Engineer: A methionine sits on a loop of the target, beside a helix rich in glutamates. The target is a bacterial YecA family protein, and its partner is an 81-residue minibinder.

Target sequence: MSDNNQINLEKLSFDDLADILVSEKITMVSPAELHGLVSGQLASGARFSHDLWLQMAHDFLDVEGFQHESSKVGLVAVYQQSLSQFESLDMSLDLLLPDDEEYEVSQRVESLGLWVQGFLAGFGMQGRQTDKSLAADAKEMLNDLSQIGQVASVDLEENEESEANFVELSEYVRMGAMYIFTECNQADKSGQTDQSAEIKPTVH

Starting binder sequence: GIHRKKIFHFYSGFLLAARDKYPGVENTPEFKRLFRVKEEIERNGLIIENDIFRRFLSAFRDFDKAAIKKHNDTASLMLEV

Predicted structure:
Amino acid sequence: MSDNNQINLEKLSFDDLADILVSEKITMVSPAELHGLVSGQLASGARFSHDLWLQMAHDFLDVEGFQHESSKVGLVAVYQQSLSQFESLDMSLDLLLPDDEEYEVSQRVESLGLWVQGFLAGFGMQGRQTDKSLAADAKEMLNDLSQIGQVASVDLEENEESEANFVELSEYVRMGAMYIFTECNQADKSGQTDQSAEIKPTVH
Amino acid sequence: GIHRKKIFHFYSGFLLAARDKYPGVENTPEFKRLFRVKEEIERNGLIIENDIFRRFLSAFRDFDKAAIKKHNDTASLMLEV
Repeated sequence: MSDNNQINLEKLSFDDLADILVSEKITMVSPAELHGLVSGQLASGARFSHDLWLQMAHDFLDVEGFQHESSKVGLVAVYQQSLSQFESLDMSLDLLLPDDEEYEVSQRVESLGLWVQGFLAGFGMQGRQTDKSLAADAKEMLNDLSQIGQVASVDLEENEESEANFVELSEYVRMGAMYIFTECNQADKSGQTDQSAEIKPTVH
Repeated sequence: GIHRKKIFHFYSGFLLAARDKYPGVENTPEFKRLFRVKEEIERNGLIIENDIFRRFLSAFRDFDKAAIKKHNDTASLMLEV
């Protein structure tokens, strides 16, 4: 077998997405923020064709398009991986954050904040934050995420207490994102989402 | 801090909802281990220090992987909390 069209599909990591962004000469946007953005869109109930997702991604990344076909394949894989993890029946969402063996806790906390900022931006593109039917627990969760997205990490000490705080915050973000997805993506609701209605992304 | 108690409450509710919905799940070793850590936290007045919090999260992930996959209804359980 000579081929391989199968880049799959192994699970993409923070570093895999970072490599894609570097290959596209994108240095001003974190992989965490991009993964947050797609996660927020999915949590809001939005779904995109691959072409629409790629258009939204390069608009968000402020580029005219992607230079490499492998970058497009990787970005589509990130979208599909994220949706699959949200729909998983075992609460398996993985936030694409710098891993704890190669990155200091301050870098991981900063990336978590960027992930949350991306998530809130992506969720807000669909107007769901002002939706009067949104459950009170989901609104509280969104408010807590907003506070976490503003956490500064610049002077954080590299010690066990900071590691424990990161574990707490990242687990809360992961739990909150999955809950919001579940709340906003109930398949049996009579008011089904019209997939053609909100195609254009809003400004960030 | 305050997020540990919210996580504890949510995951404990998930555990109890699974017990009520899936007969036999409470006999699994993953359920029993998680339930013991939950009881330990409760006996400690909901003071959740670093070590017991990590034990709780680890036990929850093992329970979630082992028990809930068999029942195919995670979204419904999350909403019951």

How do they meet?

Analyst: That methionine is the target's Met91, which touches the binder's helices 1, 3 and 4. Helices 1 and 3 also lie against the target helix carrying Glu168, Glu171, Tyr172 and Met175. Every structure and binding effect we discuss is computed, not measured.

Engineer: The binder's Phe60, in helix 3, rests against the target's Met91. Would an F60M design lose grip?

Analyst: Yes, its predicted grip loosens greatly, and no reliable bound arrangement emerges. A flexible methionine probably cannot replace the broad, rigid face that the ring offers Met91. The start remains the running best.

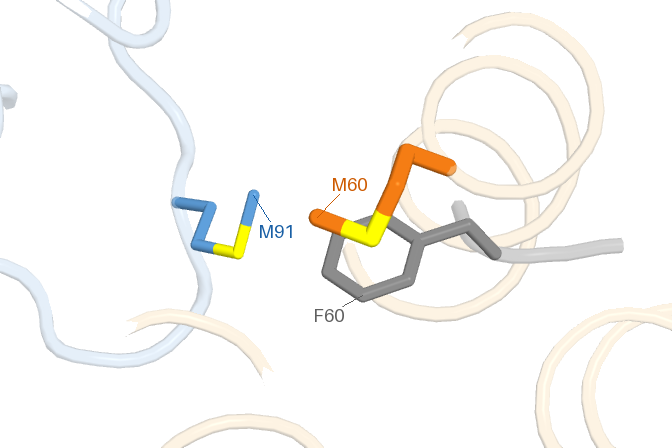
F60M beside the target's Met91, with the old side chain gray, the new one orange and target residues blue. The close-ups each come from a single predicted structure, whose polar contacts are dashed; some don't hold up in repeat predictions, and the text doesn't count them.

Engineer: Asn72, in a binder loop, touches the target's Leu89. Does N72P make the association less stable?

Analyst: No, the modelled association becomes more stable, and N72P is carried forward. Pro72 has no consistent target contact, so contacts don't explain the gain. Proline may stiffen the loop leading into helix 4.

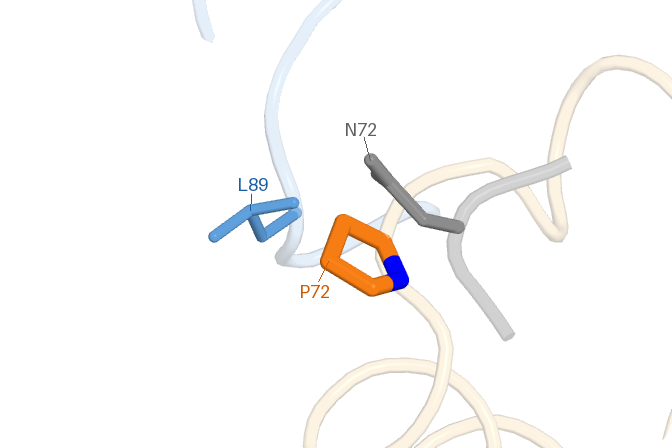
N72P with the target's Leu89.

Engineer: Ile7, in binder helix 1, sits among the target's Glu171, Tyr172 and Met175. Is I7K bad news for binding?

Analyst: Yes, predicted binding suffers badly, so Ile7 stays. The design cannot be placed on the target with confidence. Despite the glutamate nearby, burying a charge against tyrosine and methionine is probably too costly.

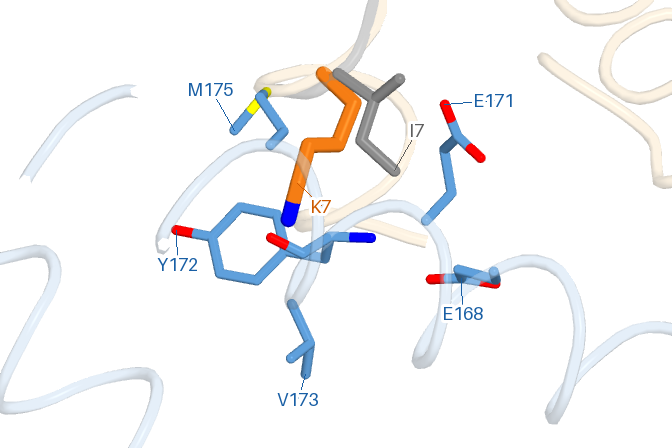
I7K laid onto the earlier design's pose, with the target's Glu171, Tyr172 and Met175.

Engineer: The binder's His3 lies against the target's Glu168 and Tyr172. H3E would impair recognition. True?

Analyst: True, recognition is predicted to weaken, and the edit is dropped. Glu3 touches the same residues but puts a negative charge beside Glu168. That repulsion likely outweighs the contacts gained elsewhere, from the binder's Tyr11 and Lys69 to the target's Arg174 and Asp90.

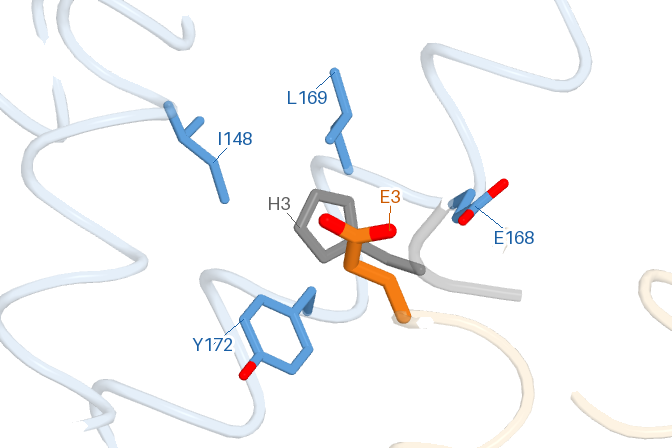
H3E with the target's Ile148, Glu168, Leu169 and Tyr172.

Engineer: Phe53, in binder helix 3, also leans on the target's Glu168. Would F53R loosen the grip?

Analyst: Yes, the computed grip is far looser, and the running best is unchanged. No dependable pose emerges. Arginine might seem a match for glutamate, but the ring's flat packing probably matters more here than charge.

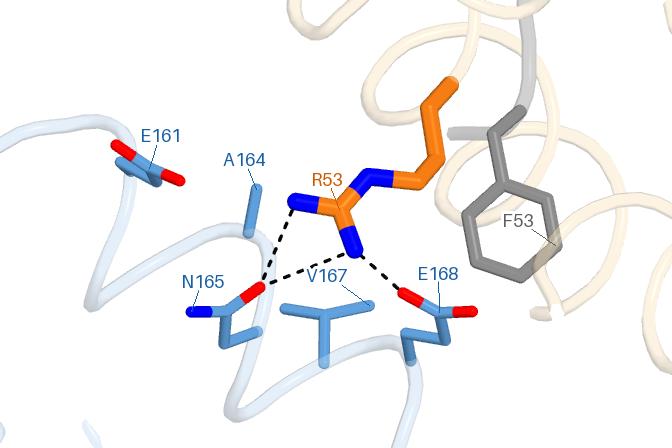
F53R with the target's Ala164, Val167 and Glu168.

Engineer: Does F53K, replacing that same ring over the target's Glu168, destabilize the association?

Analyst: Yes, predicted stability falls sharply, again without a trustworthy pose, so Phe53 stays. Both positive residues fail, which suggests a need for nonpolar bulk even beside an acid.

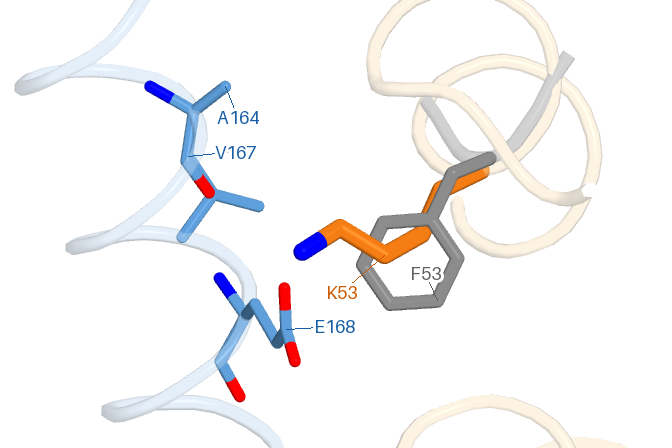
F53K laid onto the earlier design's pose, with the target's Ala164, Val167 and Glu168.

Engineer: Asp64, in binder helix 3, only grazes the target's Asp90, Met91 and Ser92. Is D64A bad news?

Analyst: No, good news: predicted binding rises, and D64A joins the running best. Ala64 settles against Asp90. The binder's Arg61 also gains a salt bridge to the target's Glu171, and its Met78 reaches the target's Thr182. Removing an acid near Asp90 plausibly lets the surfaces sit closer.

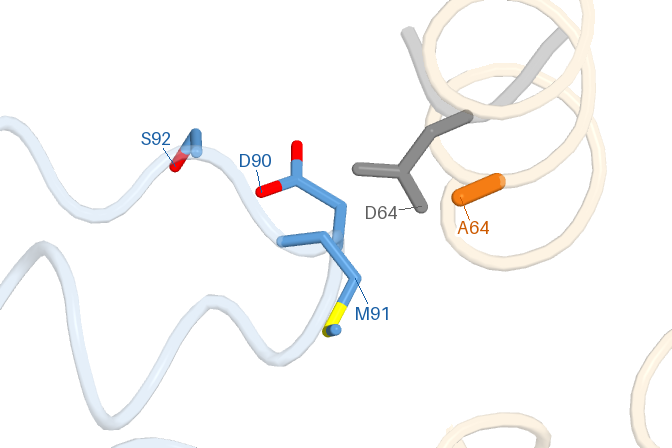
D64A with the target's Asp90, Met91 and Ser92.

Engineer: Besides that salt bridge, the binder's Arg61 lies against the target's Arg174, a like charge. R61Y would impair recognition. True?

Analyst: True, modelled recognition declines, so Arg61 stays. Tyr61 hydrogen-bonds to the target's Glu171 and Arg174, but the salt bridge goes, as does another from the binder's Arg54 to the target's Glu160. The binder's Ala64 and Met78 lose their new contacts too. Hydrogen bonds apparently repay only part of this.

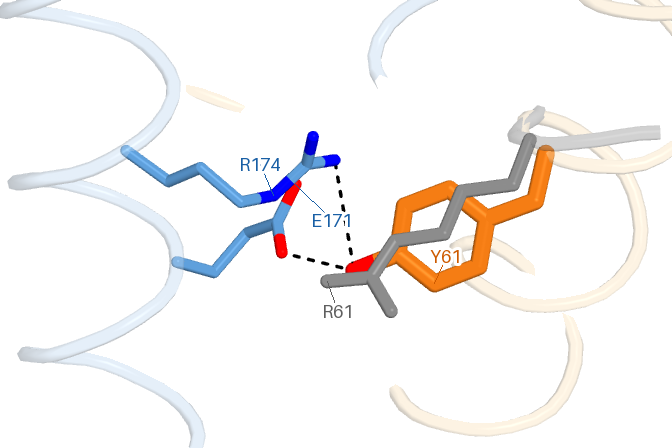
R61Y with the target's Glu171 and Arg174.

Engineer: Take Arg54 itself, on binder helix 3 and paired with the target's Glu160. Would R54Y lose grip?

Analyst: No, the expected grip stays about the same, and the edit is not kept. Tyr54 trades the salt bridge for packing against the target's Val167. Elsewhere the binder gains contact with the target's Tyr179 and loses contacts at Ala164 and Gln186. These changes may simply cancel.

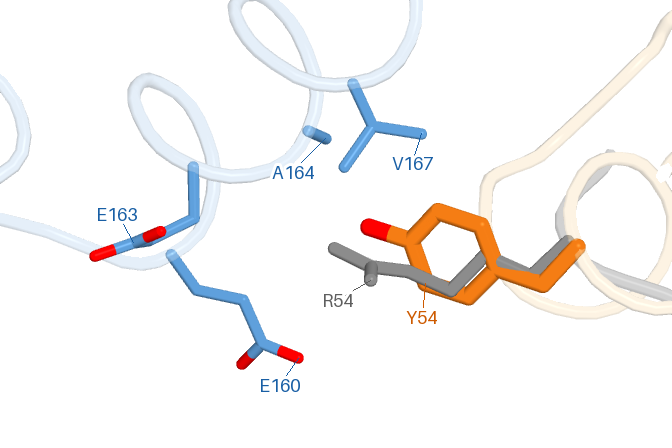
R54Y with the target's Glu160, Glu163, Ala164 and Val167.

Engineer: Back in binder helix 1, His3 touches the target's Glu168 and Tyr172, with a backbone hydrogen bond to Glu168. Does H3F make the association less stable?

Analyst: No, it becomes more stable in the prediction, and H3F is carried forward. Phe3 keeps those contacts and extends to the target's Asp144, Ile148 and Leu169. The binder's Phe10 and Met78 pick up the target's Met141 and Tyr179 respectively, though its Ala64 leaves the target's Asp90. A larger, less polar ring likely fills a partly hydrophobic pocket better.

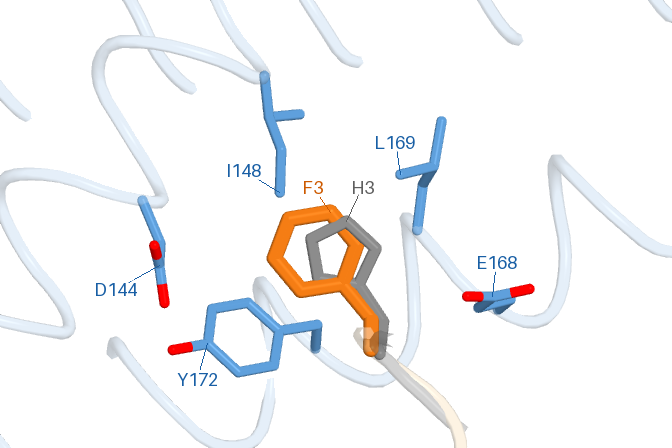
H3F with the target's Asp144, Ile148, Glu168, Leu169 and Tyr172.

Engineer: I7W replaces the binder isoleucine lying against the target's Glu171, Tyr172 and Met175. Frankly, is that bad for binding?

Analyst: Yes, computed binding suffers greatly, so Ile7 stays. Trp7 touches the same residues, but the binder's Phe3 loses its backbone hydrogen bond to the target's Glu168. The bulky ring may wedge the start of helix 1 away.

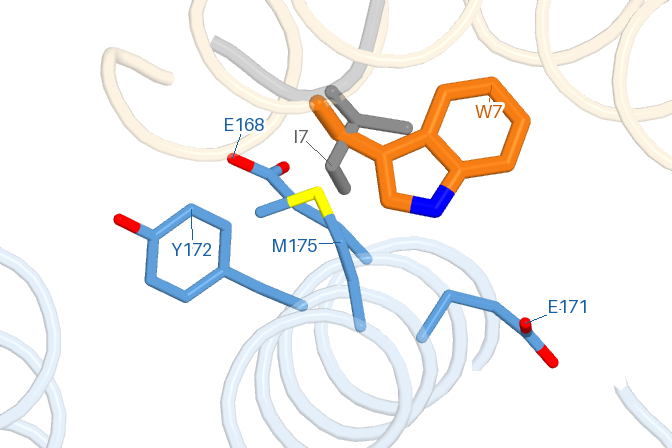
I7W with the target's Glu168, Glu171, Tyr172 and Met175.

Engineer: The binder's Phe3 now sits among the target's Asp144, Ile148, Glu168, Leu169 and Tyr172. F3Y would impair recognition. True?

Analyst: Not true; predicted recognition holds about steady, and Phe3 remains. Tyr3 makes the same contacts, including the backbone hydrogen bond. The ring seems to do the work, with the hydroxyl merely tolerated.

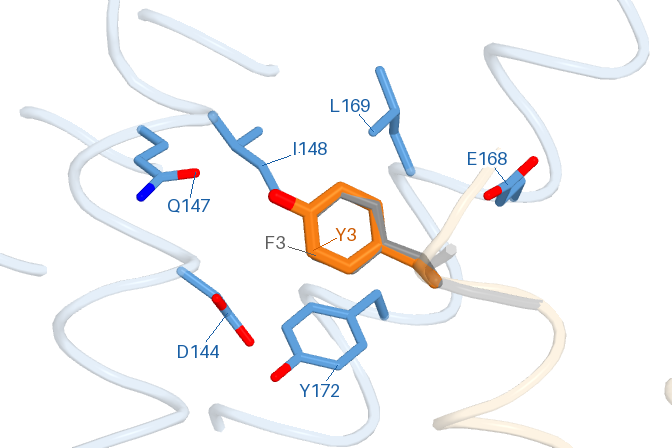
F3Y with the target's Asp144, Gln147, Ile148, Glu168, Leu169 and Tyr172.

Engineer: Lys6, in binder helix 1, forms salt bridges with the target's Glu140 and Asp144 and touches its Tyr172. Would K6L lose grip?

Analyst: Yes, the modelled grip loosens, so Lys6 stays. Leu6 still meets Tyr172 but cannot pair with either acid. At this position, the charge appears to earn its place.

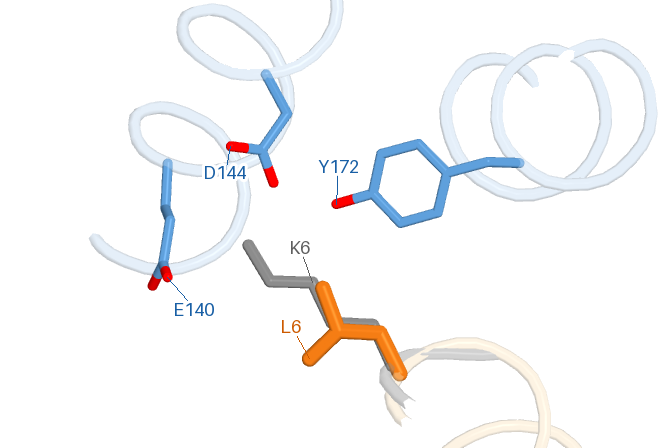
K6L with the target's Glu140, Asp144 and Tyr172.

Engineer: Ile68, in binder helix 3, contacts the target's Leu89 and Asp90. Does I68S destabilize the association?

Analyst: No, predicted stability improves, and I68S enters the running best. Ser68 touches the same residues, while the binder's Phe14 regains contact with the target's Met91. A small polar side chain may suit Asp90 better and give that loop room to settle.

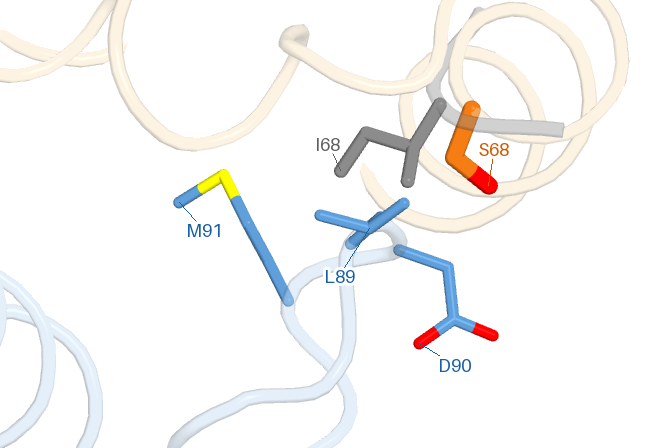
I68S with the target's Leu89, Asp90 and Met91.

Engineer: The binder's Arg61 still pairs with the target's Glu171, next to its Arg174. Is R61L bad news?

Analyst: Yes, expected binding drops steeply, and the edit is set aside. There is no convincing bound pose. Leucine removes the like charge but offers Glu171 no polar partner, which is probably the greater cost.

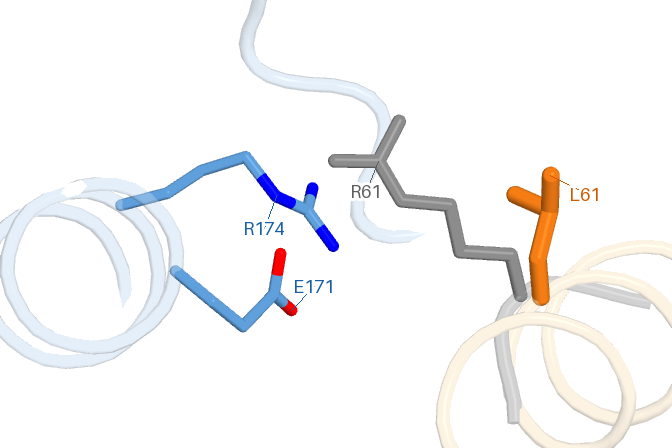
R61L laid onto the earlier design's pose, with the target's Glu171 and Arg174.

Engineer: Lys65, in binder helix 3, just brushes the target's Asp90. K65Y would impair recognition. True?

Analyst: Not true; computed recognition is much the same, and Lys65 stays. Tyr65 lies more fully against Asp90, but this contact is probably too peripheral to matter.

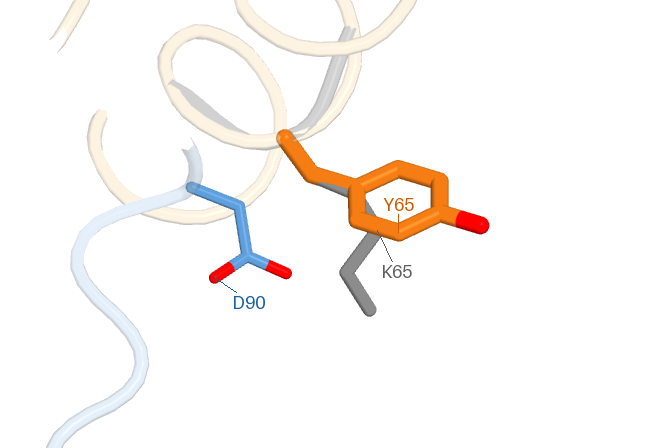
K65Y with the target's Asp90.

Engineer: R61F puts a plain ring where the binder's arginine meets the target's Glu171 and Arg174. Would that design lose grip?

Analyst: Yes, its predicted grip is far weaker, with no reliable placement, so Arg61 stays. Tyrosine costs less here than phenylalanine or leucine, which suggests that its hydroxyl partly replaces arginine's polar bonding.

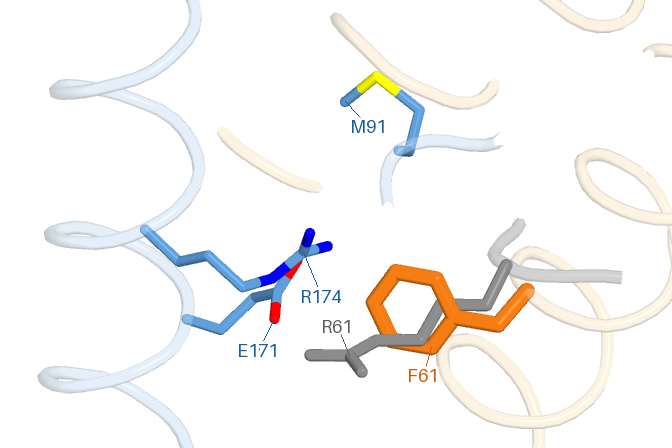
R61F with the target's Met91, Glu171 and Arg174.

Engineer: Which design is best overall?

Analyst: The one combining H3F, D64A, I68S and N72P. It is predicted to bind far better than the start, with a confidently modelled interface.

Its sequence: GIFRKKIFHFYSGFLLAARDKYPGVENTPEFKRLFRVKEEIERNGLIIENDIFRRFLSAFRDFAKAASKKHPDTASLMLEV

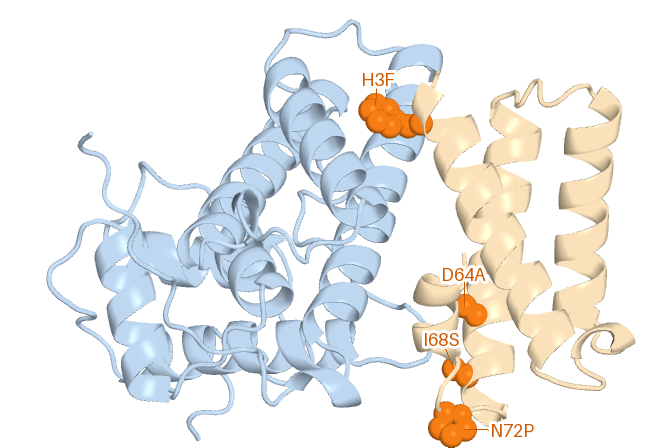
The whole final complex, with the target pale blue, the binder pale orange and the side chains that differ from the start as orange spheres.

Engineer: So what does this target want from a binder?

Analyst: The predictions favor well-fitted nonpolar packing, even though the site is acidic. On the binder, that means phenylalanine or tyrosine at position 3, reaching the target's Ile148 and Leu169. It also means a compact Ile7 against the target's Tyr172 and Met175, Phe53 over its Val167 and Glu168, and Phe60 on its Met91.

They favor positive charge at particular spots: the binder's Lys6 for the target's Glu140 and Asp144, and its Arg61 for the target's Glu171. Facing the target's loop around Asp90, the binder does better with small residues, Ala64 and Ser68, and with Pro72 in its own loop. Binder positions 54 and 65 accept tyrosine with little change.

They disfavor an acid at binder position 3 or 64, lysine or tryptophan at 7, positive charge at 53, methionine at 60, and purely nonpolar replacements for Lys6 or Arg61.